User: What chemical problem does this site pose? The target is a DUF4446 domain-containing protein from Caldisalinibacter kiritimatiensis.

Target sequence: MKNVKNELVNIKEYCKDIDSRLKLSVQKVGIIRYNAFDDMGSDLSFSIALLDENLNGVVISTIFGRNESNTYAKPIIEGKSKYNLSVEELQAIDKAKENGMSSRIATRVS

Starting minibinder: SKAFKKALKKLGKKAARQLIEELKDDASPEDIKKGLKHFRKAIESLTGEDLEEDFEKIFQEYLNQ

Folding the sequences together gives this model.
């Protein structure tokens, strides 16, 4: 009796944890490509927003220059950051919102 | 937290596949690998995980498609 009851509670907690992780793992990715320098010839720079359902997560930007490349990560809390976000980083967040769960639901309007 | 880092690892691998899809039509495999390396290192910094094997698998899936 006690062992079965404890196992049921543990299974319920495990299912809640899995559900929370599944929401995050299937959630919002937005990718914006750009050319950070006019004379580079191709759009190798990118900003990637990785967000959960509550718009918490991170935006990661890699800037490819002529002789250098730099990667930045900025935390996002409820769609906002305490750091200044570039236009491309804001666009990546917006694109992540479009590619998320509500965007998928909307596309079934058929 | 540990749950957040685990979720970020999974989401990072999903994003790596999407980055390849964004780049594959007009970037060389070498440039794609370079971009993946930078992105991988950012995710590793945030998660504390070694993701080299995971990202190499993703890149090889692209080459073998």
């Amino acid at each position: 009796m006690k062992n079965v009851k404890n196992e049921l509670v543990n299974i319920k907690e495990y299912c809640k944890d899995i559900d929370s992780r599944l929401k995050l793992s299937v959630q919002k990715v937005g990718i914006i490509r750009y050319n950070a320098f006019d004379d580079m010839g191709s759009d190798l720079s990118f900003s990637i927003a990785l967000l959960d359902e509550n718009l918490n997560g991170v935006v990661i930007s890699t800037i490819f220059g002529r002789n250098e490349s730099n990667t930045y990560a900025k935390p996002i809390i409820e769609g906002k950051s305490k750091y200044n976000l570039s236009v491309e980083e804001l666009q990546a967040i917006d694109k992540a919102k479009e590619n998320g769960m509500s965007s998928r639901i909307a596309t079934r309007v058929s | 937290s540990k749950a957040f880092k685990k979720a970020l690892k999974k989401l990072g691998k999903k994003a790596a596949r999407q980055l390849i899809e964004e780049l594959k039509d007009d970037a060389s495999p070498e440039d794609i690998k370079k971009g993946l390396k930078h992105f991988r290192k950012a995710i590793e910094s945030l998660t504390g995980e070694d993701l080299e094997e995971d990202f190499e698998k993703i890149f090889q899936e692209y080459l073998n498609q």

Advisor: The binder must cover a largely hydrophobic face of beta strands with two helices while accommodating the polar groups around it. The target's Val29, Ile31, Phe46, Ile48, Leu50 and Ile60 offer nonpolar surface, bordered by Gln27, Arg33, Ser69 and Thr71. All structures and outcomes here come from prediction, with no measurement of binding behind them.

User: What happens with G12N/K34H/H38M?

Advisor: The modelled interaction gets much weaker. In the binder's second helix, Met38 keeps the target's Thr62 and reaches Asn70, but gives up His38's packing on Phe64 and Ser69 and its hydrogen bond to Thr71. His34 gains a hydrogen bond to the target's Ser69, while Asn12 only grazes Leu50, as glycine did. The first helix also loses contacts, so the cause may extend beyond position 38.

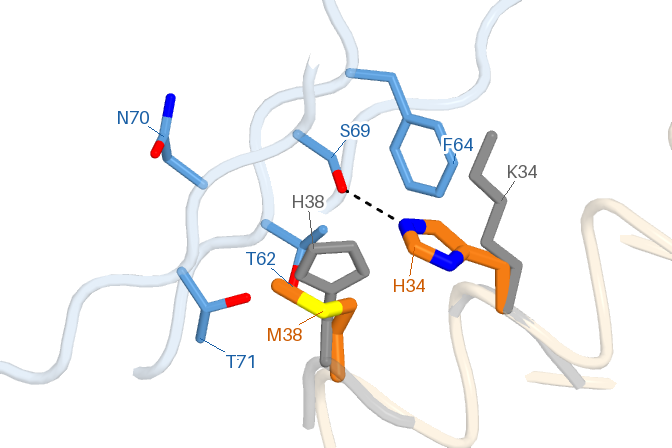
Binder replacements H38M and K34H near the target's Thr62, Phe64, Ser69 and Thr71, with old side chains gray, new ones orange and target residues blue. In every panel, a dashed line is a polar contact in that particular model; the text follows the consensus of the predictions, so the two can differ.

User: And A7E/L19F/H38I?

Advisor: This variant is expected to reduce affinity sharply, and it has no reliable docked position. Beforehand, the binder's Ala7 touches the target's Leu24, and Leu19 lies against Ile31, Phe46 and Ile48. Added charge, extra bulk or the loss of His38's polar ring could each be responsible.

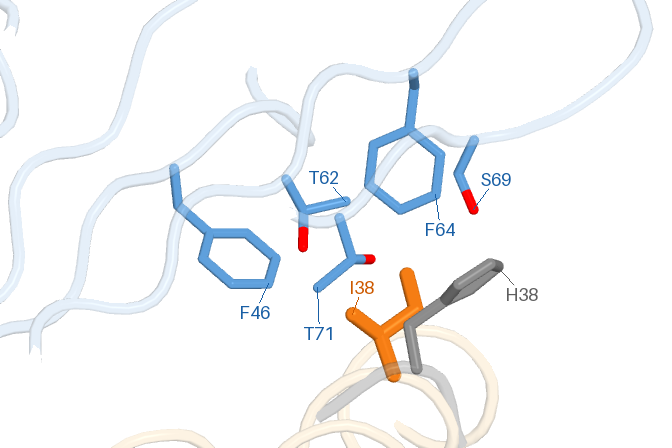
H38I with the target's Thr62, Phe64, Ser69 and Thr71.

User: What about L19A/L23N/D26V?

Advisor: Again the modelled interaction is far weaker, and the binder's placement is uncertain. Alanine removes most of Leu19's hydrophobic side chain. The binder's Leu23, which rests on the target's Arg33, becomes polar, and valine cannot form the salt bridge that Asp26 makes to that arginine from the binder's loop. Their separate costs are unknown.

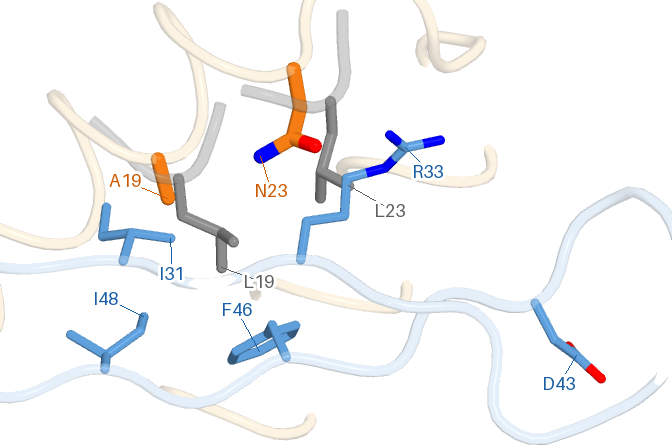
L19A and L23N near the target's Ile31, Arg33, Phe46 and Ile48.

User: How does K6M/G35I fare?

Advisor: It is expected to reduce affinity. Binder position 6 makes no lasting target contact with either side chain. In the second helix, Gly35 only brushes the target's Phe46 and Phe64, whereas Ile35 packs against both and Leu44. However, the binder's Leu19 loses Phe46, suggesting that the branched isoleucine crowds an existing contact.

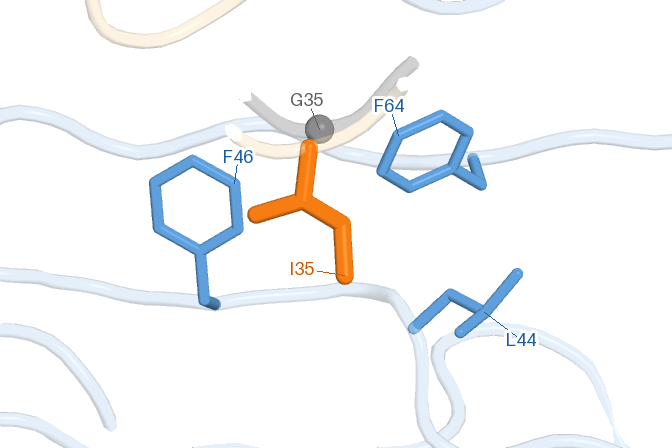
G35I with the target's Leu44, Phe46 and Phe64.

User: What does K6R do?

Advisor: The modelled interaction is essentially unchanged. This first-helix position keeps its positive charge, and neither side chain engages the target steadily. The starting sequence remains the best design so far.

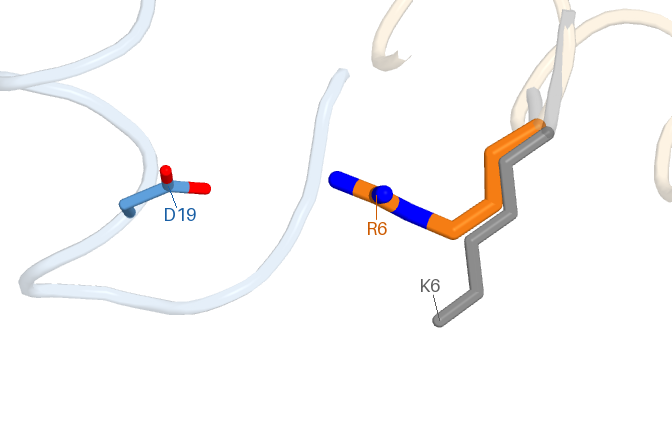
K6R and the target's Asp19, with the old binder overlaid on the new pose.

User: And A7W?

Advisor: This replacement is expected to enhance affinity. The binder's Ala7 reaches only the target's Leu24. Trp7 keeps that contact, adds Leu51, Asp52 and Gly57, and hydrogen bonds to the Leu24 backbone. The indole's broad surface and NH donor seem to suit this partly polar edge, outweighing the loss of the binder's Phe4 contact with Gly57. A7W is carried forward.

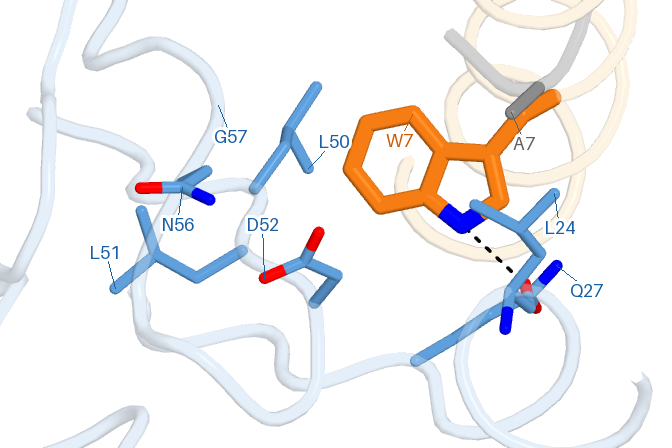
A7W among the target's Leu24, Leu51, Asp52 and Gly57.

User: What comes of adding L8M/E22D/A42L?

Advisor: Predicted affinity drops steeply, and no trustworthy complex emerges. In the best design so far, the binder's Leu8 skims the target's Leu50 and Val58, Glu22 lies on Ile31 and Arg33, and Ala42 sits against Ile60. Leucine may be too large at 42, or aspartate too short at 22, but neither is examined alone.

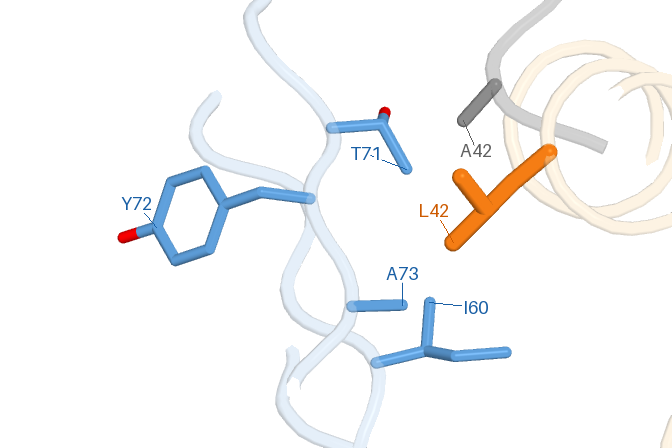
A42L near the target's Ile60, Thr71 and Ala73.

User: How about Q18A/E22Y/D31A?

Advisor: The modelled interaction gets weaker. The binder's Ala18 loses glutamine's contact with the target's Val29, and Ala31 loses aspartate's contact with Leu44. Tyr22 still covers the target's Ile31 and Arg33, but the backbone hydrogen bond to Arg33 disappears. Even polar side chains provide packing surface, so trimming them may contribute.

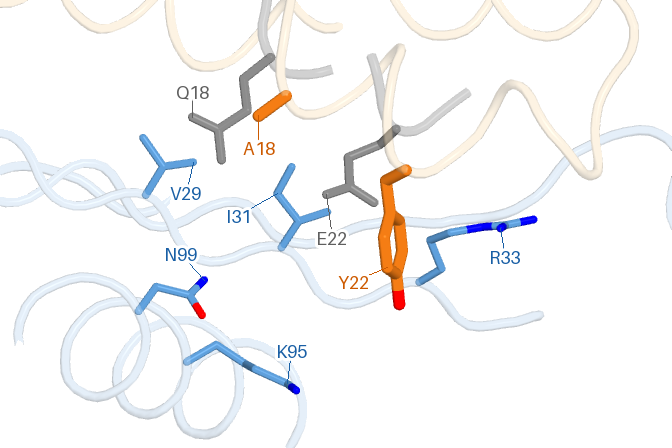
E22Y and Q18A with the target's Val29, Ile31 and Arg33.

User: What is the effect of L11Y?

Advisor: A reduction in affinity is expected. The binder's Leu11 packs against the target's Gln27, Val29 and Leu50. Tyr11 keeps only Gln27 and hydrogen bonds to the Leu24 backbone. The binder's Trp7 and Ala15 pick up Leu50, but its Leu46 leaves Val58. The large ring apparently fits poorly here, despite the new bond.

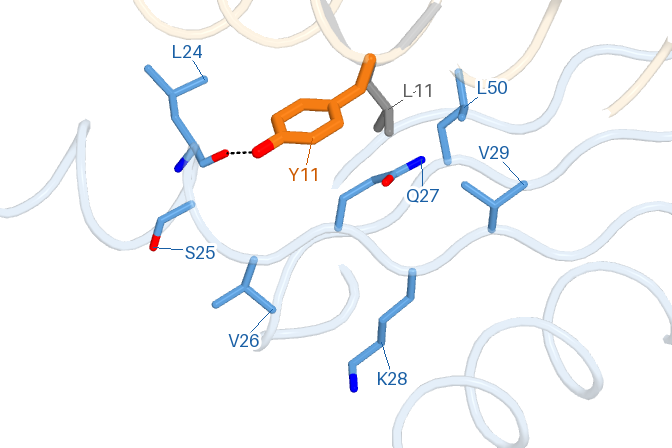
L11Y with the target's Leu24, Gln27, Val29 and Leu50.

User: And L8F/L19Y?

Advisor: Together they weaken the modelled interaction. The binder's Phe8 packs more fully on the target's Leu50 and Val58 than leucine does, and Lys14 gains Val29. Yet Tyr19 retains only Phe46, giving up Ile31 and Ile48. A rigid ring with a hydroxyl plausibly suits this aliphatic patch less well than leucine.

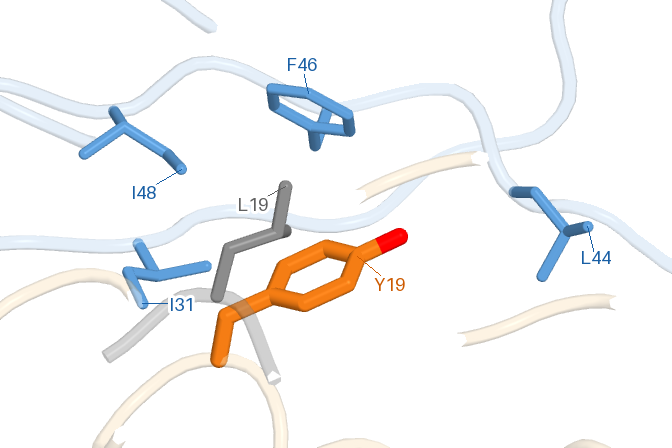
L19Y beside the target's Ile31, Phe46 and Ile48.

User: What about D31E?

Advisor: Affinity is expected to stay about the same. Both acids, in the binder's second helix, lean on the target's Leu44, and the extra methylene finds no new partner. It is not adopted here.

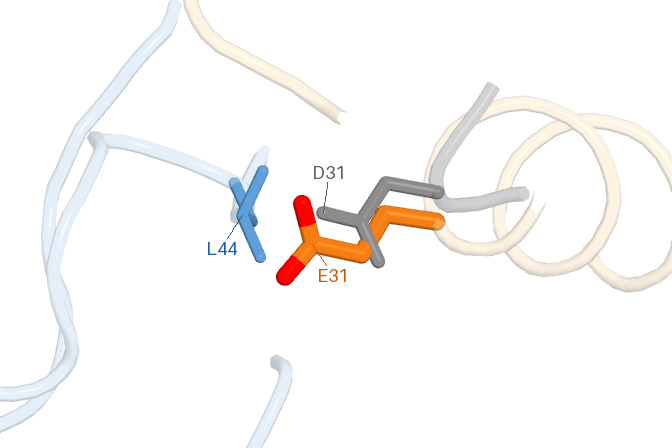
D31E next to the target's Leu44.

User: What happens with A15M/H38F?

Advisor: The modelled interaction becomes far weaker, leaving no dependable pose to inspect. The binder's Ala15 lies against the target's Val29, where methionine may lack room. Phenylalanine preserves a ring at 38 but cannot make histidine's hydrogen bond to the target's Thr71. Either replacement could be the cause.

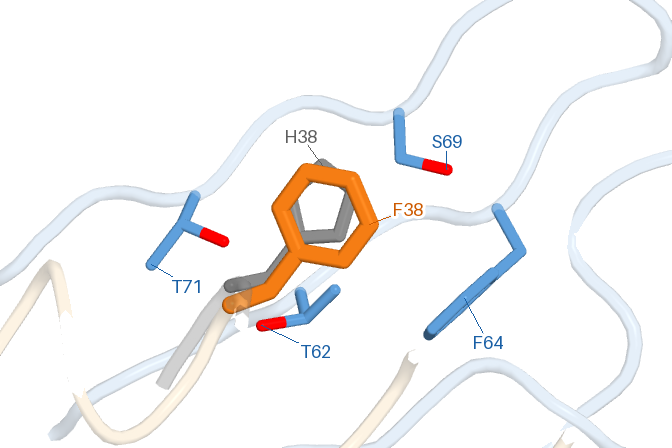
H38F with the target's Thr62, Phe64, Ser69 and Thr71.

User: How does L8F/K10G/D26M do?

Advisor: A large loss of affinity is expected. The binder's Met26 touches the target's Arg33 and Asp43, but forfeits Asp26's salt bridge and its backbone hydrogen bond to Ser42. Phe8 again packs on the target's Leu50 and Val58, while the binder's Trp7 loses Gly57 and its Phe39 loses Phe46. Position 10 hardly meets the target either way, though glycine could destabilize the helix.

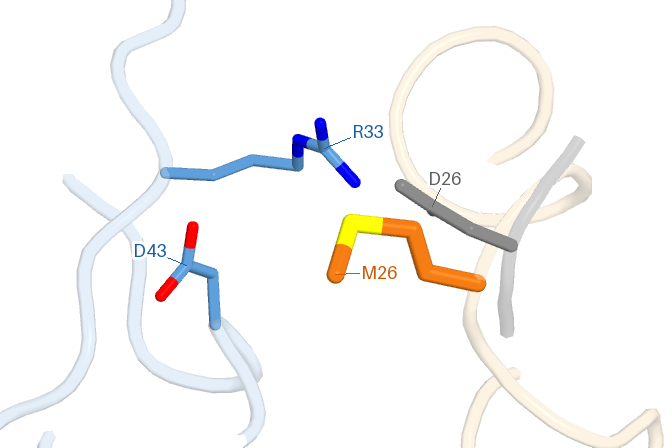
D26M near the target's Arg33 and Asp43.

User: And L23M/D31E/G35A?

Advisor: The modelled interaction gets stronger, and all three are carried forward. The binder's Met23 and Glu31 keep their predecessors' contacts with the target's Arg33 and Leu44. Ala35 now packs on the target's Phe46, and His38 switches its hydrogen bond from Thr71 to Ser69. A methyl may fill space at 35 without isoleucine's crowding, and alanine favors helices more than glycine does. D31E alone makes little difference, but the credit cannot be assigned from this combination.

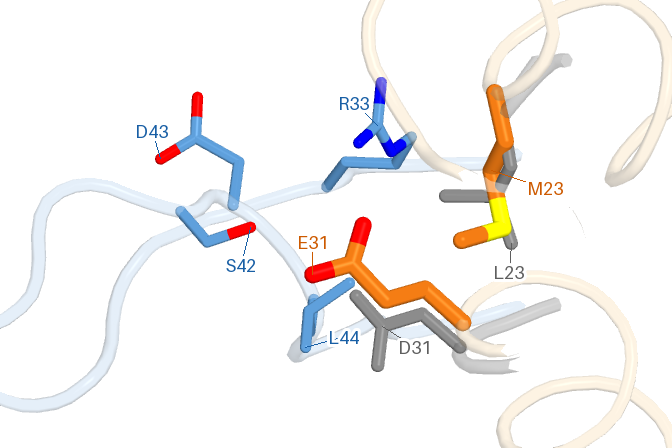
L23M and D31E with the target's Arg33 and Leu44.

User: What does K10H/K14Y/M23E give?

Advisor: It is expected to reduce affinity greatly. The binder's Glu23 and Glu22 gain salt bridges to the target's Arg33 and Lys95, respectively, and His10 stays marginal. Tyr14 keeps the target's Val29 but lacks lysine's hydrogen bond to the Gln27 backbone. The binder's Leu11 also loses Val29, Leu19 loses Ile48, and Glu22 loses its backbone bond to Arg33. The new ion pairs seemingly cannot offset a less well-seated first helix.

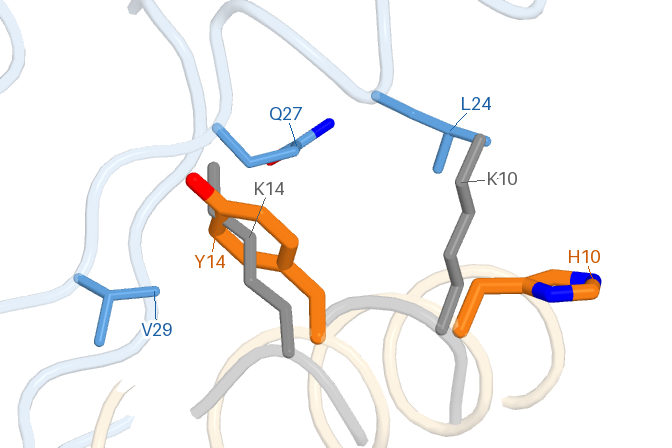
K14Y and K10H near the target's Leu24, Gln27 and Val29.

User: What about K14H?

Advisor: The modelled interaction holds about level, and the binder keeps Lys14. Histidine loses the hydrogen bond to the target's Gln27 backbone and only grazes Val29. That bond therefore looks dispensable, and its loss alone probably does not explain the previous variant.

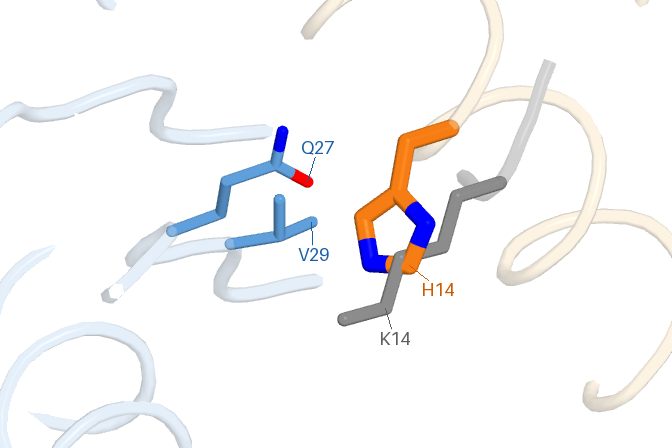
K14H with the target's Gln27 and Val29.

User: And F4Y/L11A?

Advisor: This pair is expected to enhance affinity and is kept. The binder's Tyr4 lightly touches the target's Gly57 and Val58, where Phe4 has no consistent contact. Ala11 retains Gln27 and Leu50 but releases Val29, and Trp7 gains Leu50. A smaller neighbor may let the tryptophan settle, but that contact also appears with L11Y, so the contacts do not fully explain the gain. Neither replacement is isolated.

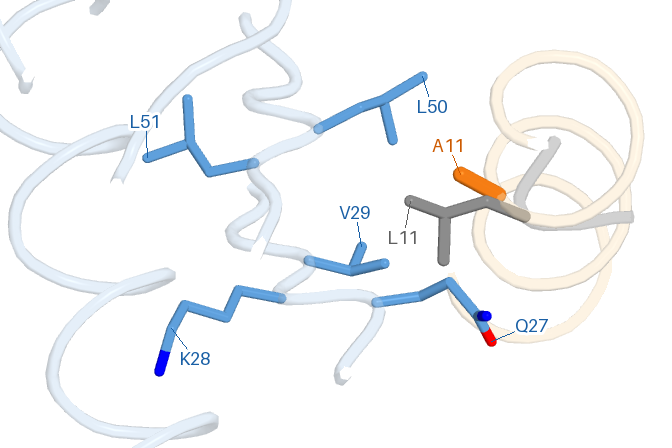
L11A with the target's Gln27, Val29 and Leu50.

User: Which design is best overall?

Advisor: The one carrying F4Y/A7W/L11A/L23M/D31E/G35A. Its modelled interaction is much stronger than the starting design's, and its interface is confidently predicted.

Final sequence: SKAYKKWLKKAGKKAARQLIEEMKDDASPEEIKKALKHFRKAIESLTGEDLEEDFEKIFQEYLNQ

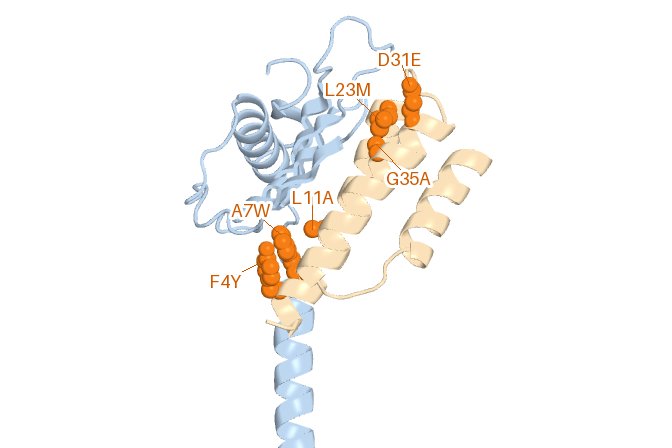
The whole final complex, with the target pale blue, the binder pale orange and side chains that differ from the start as orange spheres.

User: So what does this target want from a binder?

Advisor: The predictions favor hydrophobic coverage with carefully sized side chains. Tryptophan at binder position 7, by the target's Leu50, Leu51, Asp52 and Gly57, is the only replacement that helps on its own. The binder's Leu19, Phe39, Ile43 and Leu46 cover the strands around the target's Ile31, Phe46, Ile48, Ile60 and Val58. Alanine suits binder positions 11, 15, 35 and 42, though the evidence comes mostly from combined replacements.

At the borders, the predictions favor the binder's Asp26 paired with the target's Arg33, Glu22 and Met23 lying alongside it, and His38 hydrogen bonding to Ser69 or Thr71. Binder positions 6, 14 and 31 tolerate arginine, histidine and either acid, respectively.

They disfavor tyrosine at 11, and every variant that replaces Leu19, Asp26 or His38 fares worse, although always with other changes present. Avoid extra bulk at the alanine positions, and be wary of a new hydrogen bond or salt bridge that comes at the expense of existing packing.